The starting design was a nanobody of 116 residues, set against a pentapeptide repeat-containing protein from an unclassified Acinetobacter, possibly just one domain of it.

Target sequence: MTQNHEIKNRWTGEVLFTCEIPEGMESGMIARHVAEAAIAADANLRDANLRGADLYDADLRDADLYDADLRDADLRGANLRGANLRGAN

Starting nanobody: EVQLVESGGGLVQAGGSLRLSCAASGSISSIVIMGWYRQAPGKQRVVVASIDSRGSADYSNSVKGRFTISRDNAKNTVYLQMNSLKPEDTAVYYCWLAKVNEPAYWGQGTQVTVSS

Structure prediction before any mutation:
Amino acid sequence: MTQNHEIKNRWTGEVLFTCEIPEGMESGMIARHVAEAAIAADANLRDANLRGADLYDADLRDADLYDADLRDADLRGANLRGANLRGAN
Amino acid sequence: EVQLVESGGGLVQAGGSLRLSCAASGSISSIVIMGWYRQAPGKQRVVVASIDSRGSADYSNSVKGRFTISRDNAKNTVYLQMNSLKPEDTAVYYCWLAKVNEPAYWGQGTQVTVSS
Repeated sequence: MTQNHEIKNRWTGEVLFTCEIPEGMESGMIARHVAEAAIAADANLRDANLRGADLYDADLRDADLYDADLRDADLRGANLRGANLRGAN
Repeated sequence: EVQLVESGGGLVQAGGSLRLSCAASGSISSIVIMGWYRQAPGKQRVVVASIDSRGSADYSNSVKGRFTISRDNAKNTVYLQMNSLKPEDTAVYYCWLAKVNEPAYWGQGTQVTVSS
């Protein structure tokens, strides 16, 4: 059994990326897993709504997070090498 | 259509090691994530480890430091090195993968039994 998890545009709510995650993934892994999957799939995450996301230790290398909403996200230990964070808050 | 074939399960004493393998075949383009879940008797299936196409690995808290996931993209194969095995690691281990815009695919599972 799987559940769809989405990353949405912060302004419009439009779905930017969808990932099916099997049940049984620990809740603290889900946001990190979805973000990493999006980046591995070369998804465009400009304007992404990641508010409050648990991205502890996430591998966000080369992510395009231009204008992304990262307010209240946990980014401790995240790898942001090469990421575009211009305009992100 | 993707087929997943697990191997490497078996019976091992506590403290021992096993290495699981899972090979993907069929429509294997655009595989984003490969990984392992396990199901202990009477319990729901839960995550063990996953690894993305960039080599970035995630682990459940119960296996961190003992298990290592790796992948060989040329062979579309994922491996799970399981060290310092405990009786609570006894379960059927299922390989799974995700492709862009498709449902998850599952192997048939391989039994791992850790005796004390």

Residues are numbered sequentially along each chain, not by an antibody scheme. All structures and effects on binding described here were computed, not measured.

The binder's CDR1 residues Val32 and Ile33 lay against a helical face of the target, around His33 and Ala37. In CDR2, Arg54 and Ser56 bonded to the target's Asp59, and Asp58 formed a salt bridge with the target's Arg32. The binder's Asp52 and Asp58 both sat near the target's Glu36. Framework residues and Trp96 of CDR3 met the target loop running from Pro22 to Glu26.

## Round 1

Tyrosine in place of Ile33, tryptophan in place of Ser50 and tyrosine in place of Asp58 together ranked worse than the start. All three positions had been near the target's helical face, where large rings may have caused crowding. The complex could not be modelled reliably, so the cause stayed uncertain.

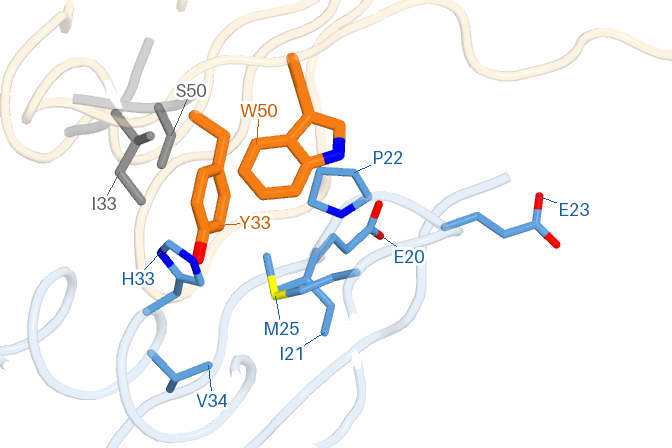
Tyrosine at binder position 33 and tryptophan at 50 near the target's Pro22, Met25 and His33, with old side chains gray, new ones orange and target residues blue. Each close-up shows one of several predicted models, with close polar atoms joined by dashes; the text counts only contacts that most of the models share.

## Round 2

Leucine in place of Ile33 was predicted to impair binding severely. Isoleucine had rested against the target's His33 and Ala37, whereas the leucine variant found no dependable placement. The two are equal in size and similarly hydrophobic, which suggests that isoleucine's branch next to the backbone mattered.

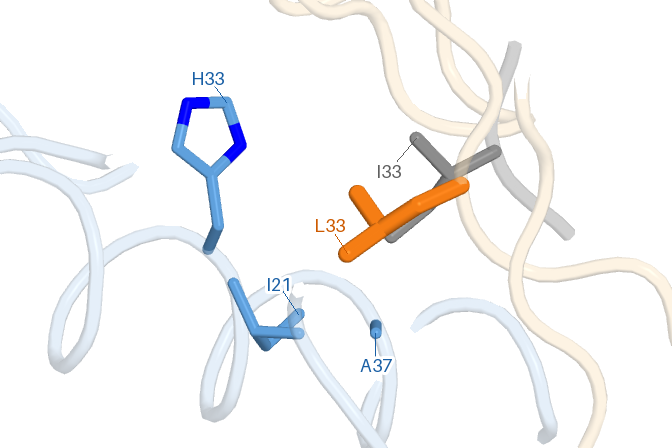
Leucine replacing the binder's Ile33, beside the target's Ile21, His33 and Ala37.

## Round 3

With leucine in place of Asp58, leucine in place of Ala98 and isoleucine in place of Ala104, the binder ranked far better and became the working design.

Position 58 gave up its salt bridge but also shed a negative charge near the target's Glu36, and the leucine settled against the target's Met29, Arg32 and His33. In CDR3, where the alanines had made little contact, Leu98 reached the target's Cys19, while Ile104 lay against Glu20 and Pro22 and hydrogen-bonded to Glu20 through its backbone.

The pose shifted too: the binder's Val32 moved from the target's Ala37 to Ala40 and Ala41, and its Val47 met the target's Pro22 as its Tyr37 let go. Broader nonpolar contact plausibly drove the gain, though no single edit could be credited.

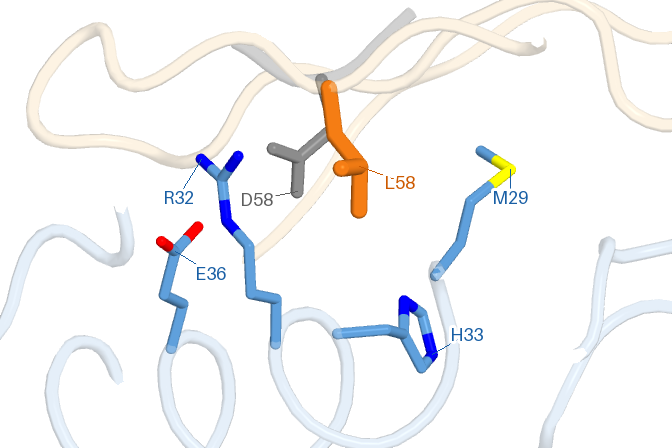
Leucine replacing the binder's Asp58, among the target's Met29, Arg32, His33 and Glu36.

## Round 4

Alanine in place of Ser56, arginine in place of Leu98 and tyrosine in place of Ile104 ranked far worse than the working design. No trustworthy pose emerged. Alanine lacked the hydroxyl with which Ser56 now bonded to the target's Arg32 and Glu36, and the other edits put charge and bulk at the new CDR3 contacts. Any of these could have hurt.

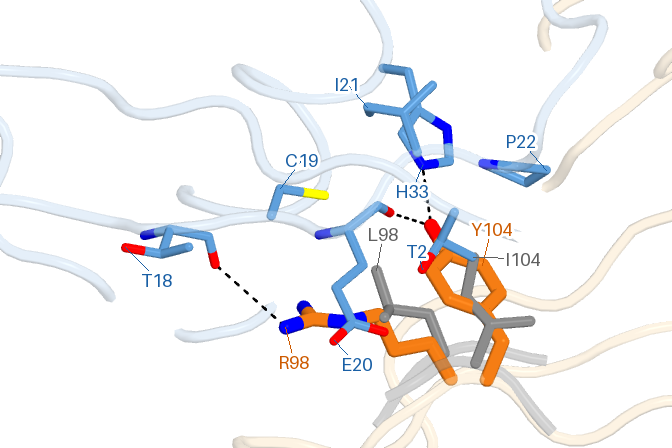
Tyrosine at binder position 104 and arginine at 98, near the target's Cys19, Glu20 and Pro22.

## Round 5

A large predicted impairment of binding followed from tyrosine in place of Arg54, glycine in place of Ser56 and glutamate in place of Tyr59. Tyr54 touched the target's Asp59 and Asn79 but could not reproduce arginine's salt bridge to Asp59. Gly56 bonded to the target's Arg32 through its backbone and lost Glu36, while the binder's Glu59 made no lasting contact. A new salt bridge from the binder's Asp52 to the target's Arg32 evidently did not compensate.

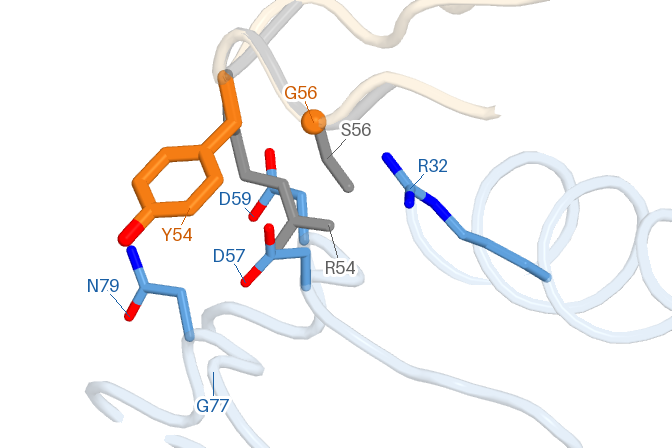
Tyrosine at binder position 54 and glycine at 56 near the target's Arg32, Asp59 and Asn79, with the old binder laid onto the new pose.

## Round 6

Phenylalanine in place of Val32, lysine in place of Asp52 and tryptophan in place of Val100 ranked far worse. Lysine might have suited the target's nearby Glu36 and Asp59, but the binder could no longer be placed with confidence. Both valines had touched the target's Ala41, where there may have been too little room for rings.

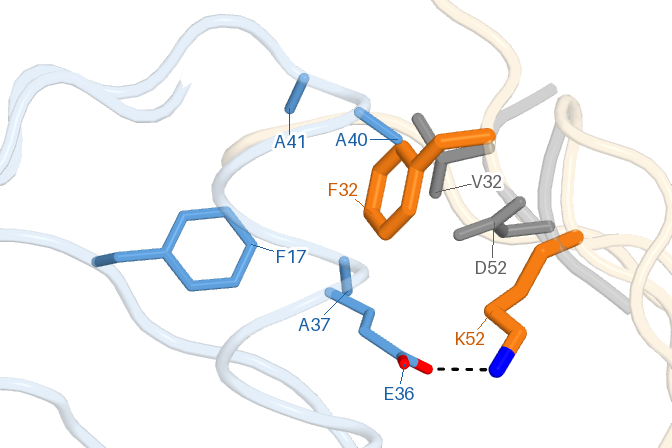
Phenylalanine at binder position 32 and lysine at 52, near the target's Glu36, Ala37, Ala40 and Ala41.

## Round 7

Valine in place of Leu58 was predicted to impair binding. It still touched the target's Met29 and Arg32 but no longer His33, so it was probably too short to fill the site.

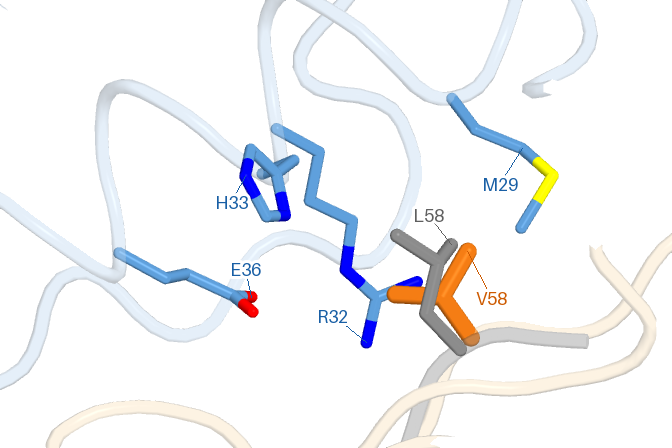
Valine replacing the binder's Leu58, with the target's Met29, Arg32 and His33.

## Round 8

Leucine in place of Val32 left the ranking essentially unchanged and was not kept. It met the same target residues, Ala40 and Ala41, so the extra carbon seemed to be tolerated without adding anything.

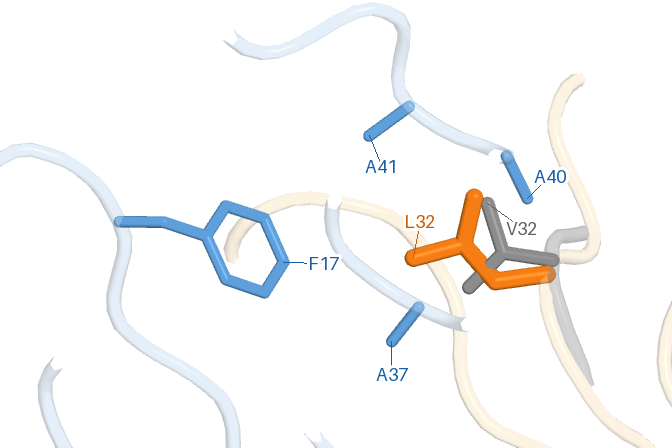
Leucine replacing the binder's Val32, beside the target's Ala37, Ala40 and Ala41.

## Round 9

Isoleucine in place of Val32 ranked about level with the working design, which kept its valine. The isoleucine reached the target's Ala37 as well as Ala40 and Ala41, but the added contact brought no predicted benefit.

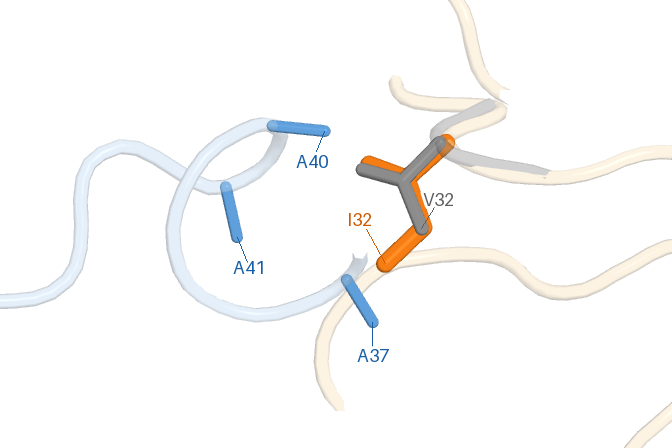
Isoleucine replacing the binder's Val32, beside the target's Ala37, Ala40 and Ala41.

## Round 10

Phenylalanine in place of Val32, lysine in place of Ser56 and tyrosine in place of Leu58 were together predicted to impair binding greatly. Each enlarged a side chain already in contact with the target, and lysine brought a positive charge toward the target's Arg32. Without a credible pose, these effects could not be separated.

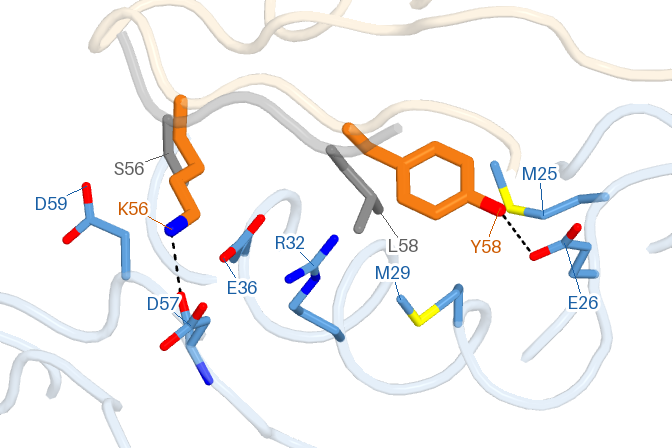
Tyrosine at binder position 58 and lysine at 56, near the target's Met29, Arg32, Glu36 and Asp59.

## Round 11

The variant with isoleucine in place of Val32, tyrosine in place of Ser53 and tyrosine in place of Ala57 ranked far worse. Isoleucine alone had been neutral, which pointed to the tyrosines or the combination. Tyr53 leaned on the target's Ala40, which serine had only grazed, and Tyr57 kept alanine's backbone bond to the target's Arg32. However, the binder's Arg54 left the target's Ile39, and its Ser56 traded a hydrogen bond with Glu36 for one with Asp59, suggesting a disturbed CDR2.

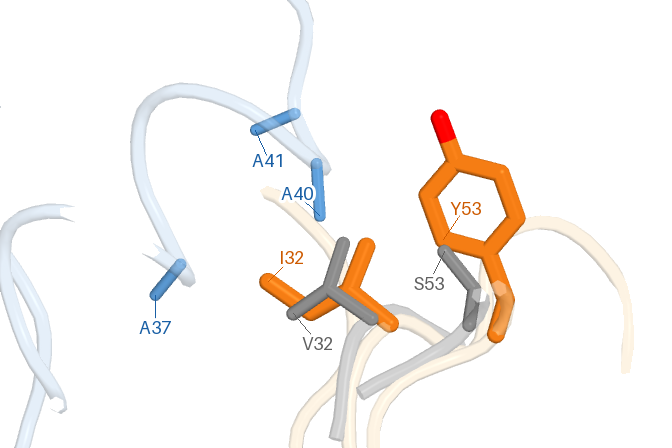
Isoleucine at binder position 32 and tyrosine at 53, near the target's Ala37, Ala40 and Ala41.

## Round 12

Asparagine in place of Arg54 ranked worse. It hydrogen-bonded to the target's Asp59 and touched Arg61, but the salt bridge and the contact with Ile39 disappeared. Arginine's reach and charge were apparently worth more than any repulsion from the target's Arg61.

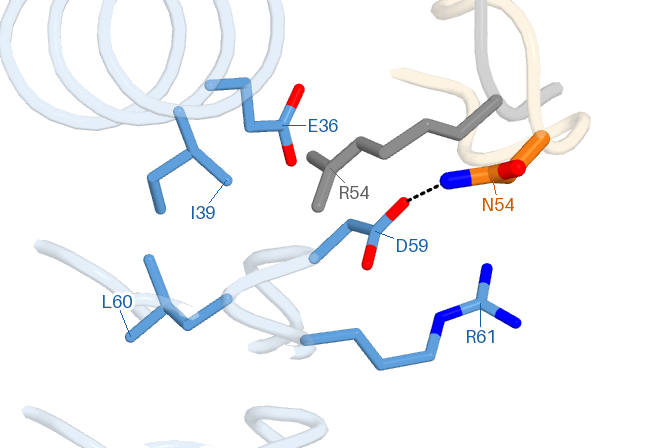
Asparagine replacing the binder's Arg54, near the target's Ile39, Asp59 and Arg61.

## Round 13

Predicted binding was badly impaired by phenylalanine in place of Ile33. The ring kept the target's His33 and Ala37 and added Glu36, yet the binder's Ser56 lost its bond to Glu36, and its Val32 and Arg54 slipped off the target's Ala41 and Ile39. Together with the leucine result, this suggested a site sensitive to shape, where a poor fit unsettled neighbouring contacts.

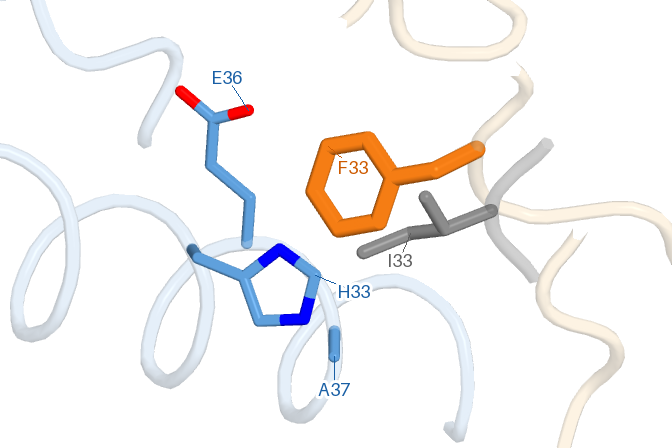
Phenylalanine replacing the binder's Ile33, against the target's His33, Glu36 and Ala37.

## Round 14

Asparagine in place of Ser56 ranked worse, despite a new salt bridge elsewhere between the binder's Arg45 and the target's Glu23. Serine had hydrogen-bonded to both Arg32 and Glu36 of the target, and asparagine kept only Glu36. A small hydroxyl, able to donate and accept, probably fitted better between the opposite charges.

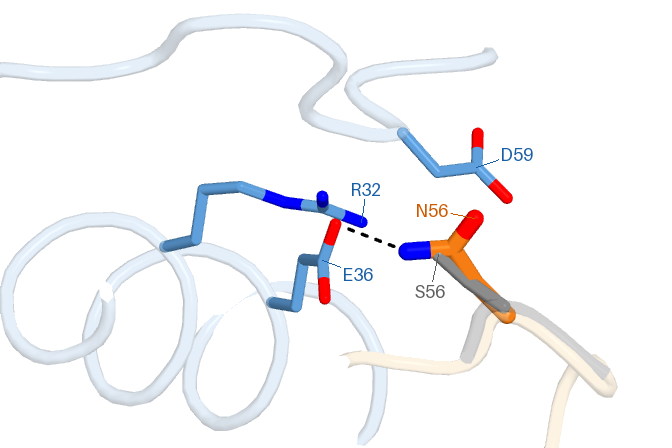
Asparagine replacing the binder's Ser56, near the target's Arg32, Glu36 and Asp59.

## Round 15

Histidine in place of Arg54, tryptophan in place of Leu58 and leucine in place of Trp96 ranked far worse. The edits removed the arginine that paired with the target's Asp59, added bulk beside its Met29 and took away the ring lying against its Pro22 and His33. The pose was too uncertain to show which mattered most.

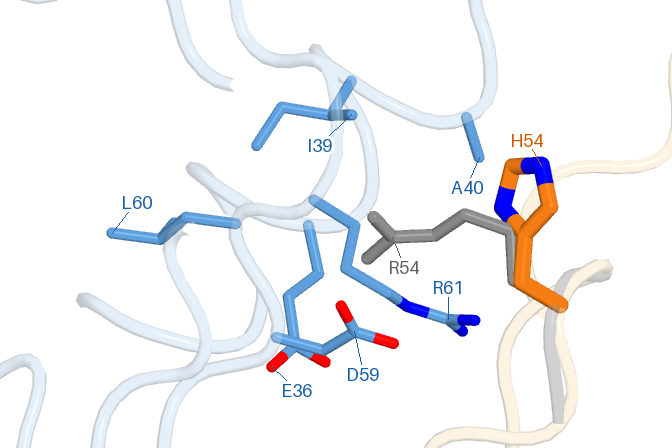
Histidine replacing the binder's Arg54 near the target's Ile39, Asp59 and Arg61, with the variant laid onto the earlier design's pose.

## Round 16

Threonine in place of Asp52 was predicted to improve binding, and it entered the working design. The aspartate had sat close to two like charges, the target's Glu36 and Asp59, whereas the compact, neutral threonine rested against Glu36. Relief of that repulsion was the likely reason. The binder's Arg54 shifted from the target's Ile39 toward Ala40 and Arg61, losing some contact with Asp59 but keeping the salt bridge.

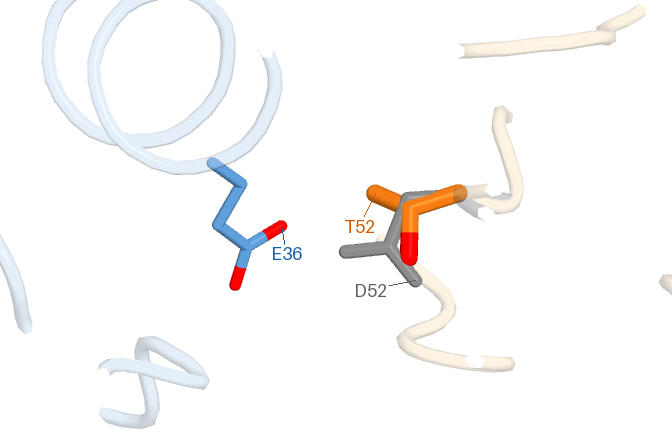
Threonine replacing the binder's Asp52, beside the target's Glu36.

## Round 17

Phenylalanine in place of Leu58 ranked far worse than the updated working design. It touched the same target residues, Met29, Arg32 and His33, while the binder's Thr52 lost contact with the target's Glu36. The ring may have been too bulky, but the contacts did not fully explain so large a drop.

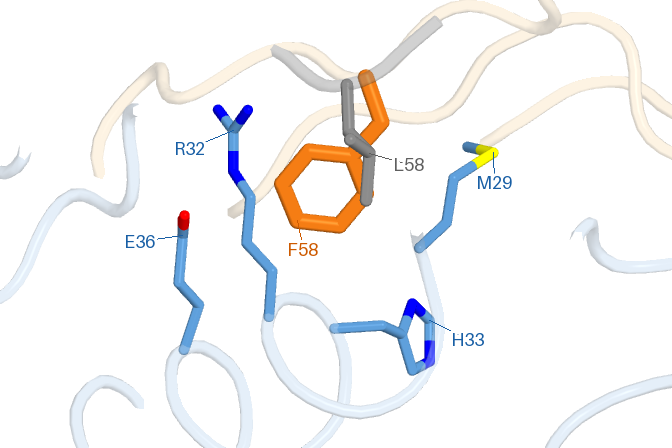
Phenylalanine replacing the binder's Leu58, among the target's Met29, Arg32, His33 and Glu36.

## Round 18

Aspartate in place of Leu58, glycine in place of Asn101 and serine in place of Glu102 were predicted to impair binding heavily. No reliable pose remained. Asn101 and Glu102 had hardly engaged the target, so the return of an acid to position 58 was the main suspect, though a change in CDR3 conformation could not be excluded.

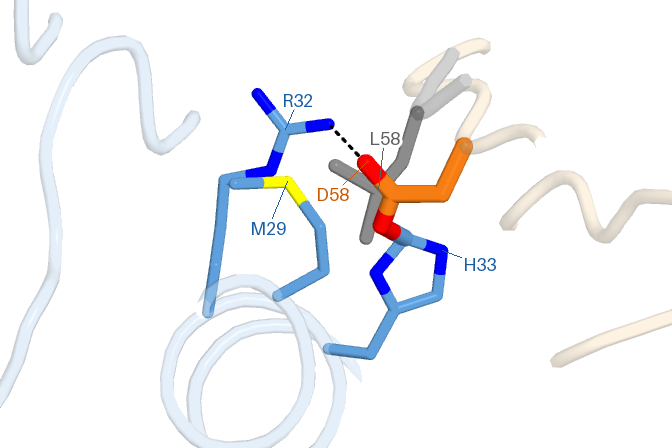
Aspartate replacing the binder's Leu58, near the target's Met29, Arg32 and His33.

## What the predictions favored

The best design carried Thr52, Leu58, Leu98 and Ile104. It ranked far better than the start, and its interface was modelled with confidence.

Final nanobody: EVQLVESGGGLVQAGGSLRLSCAASGSISSIVIMGWYRQAPGKQRVVVASITSRGSALYSNSVKGRFTISRDNAKNTVYLQMNSLKPEDTAVYYCWLLKVNEPIYWGQGTQVTVSS

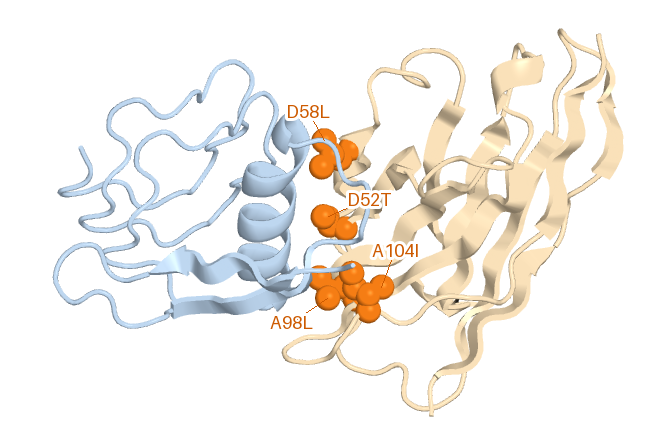
The whole final complex, with the target pale blue, the binder pale orange and the side chains that differ from the start as orange spheres.

Against the target's helical face, the predictions favored closely sized aliphatic side chains: isoleucine at binder position 33, leucine at 58, and valine, leucine or isoleucine at 32. By the target's Cys19, Glu20 and Pro22 they favored Leu98 and Ile104, although neither was tested alone. The binder's Val47 and Trp96 stayed against the target's Pro22.

The target's charged patch was best met by a small neutral residue at binder position 52 beside Glu36, serine at 56 linking Arg32 and Glu36, and arginine at 54 pairing with Asp59. The things to avoid were acids near the target's Glu36, shorter side chains at binder positions 54 and 58, and new aromatic rings. Every variant that added such a ring ranked worse, though only those at 33 and 58 were tested singly.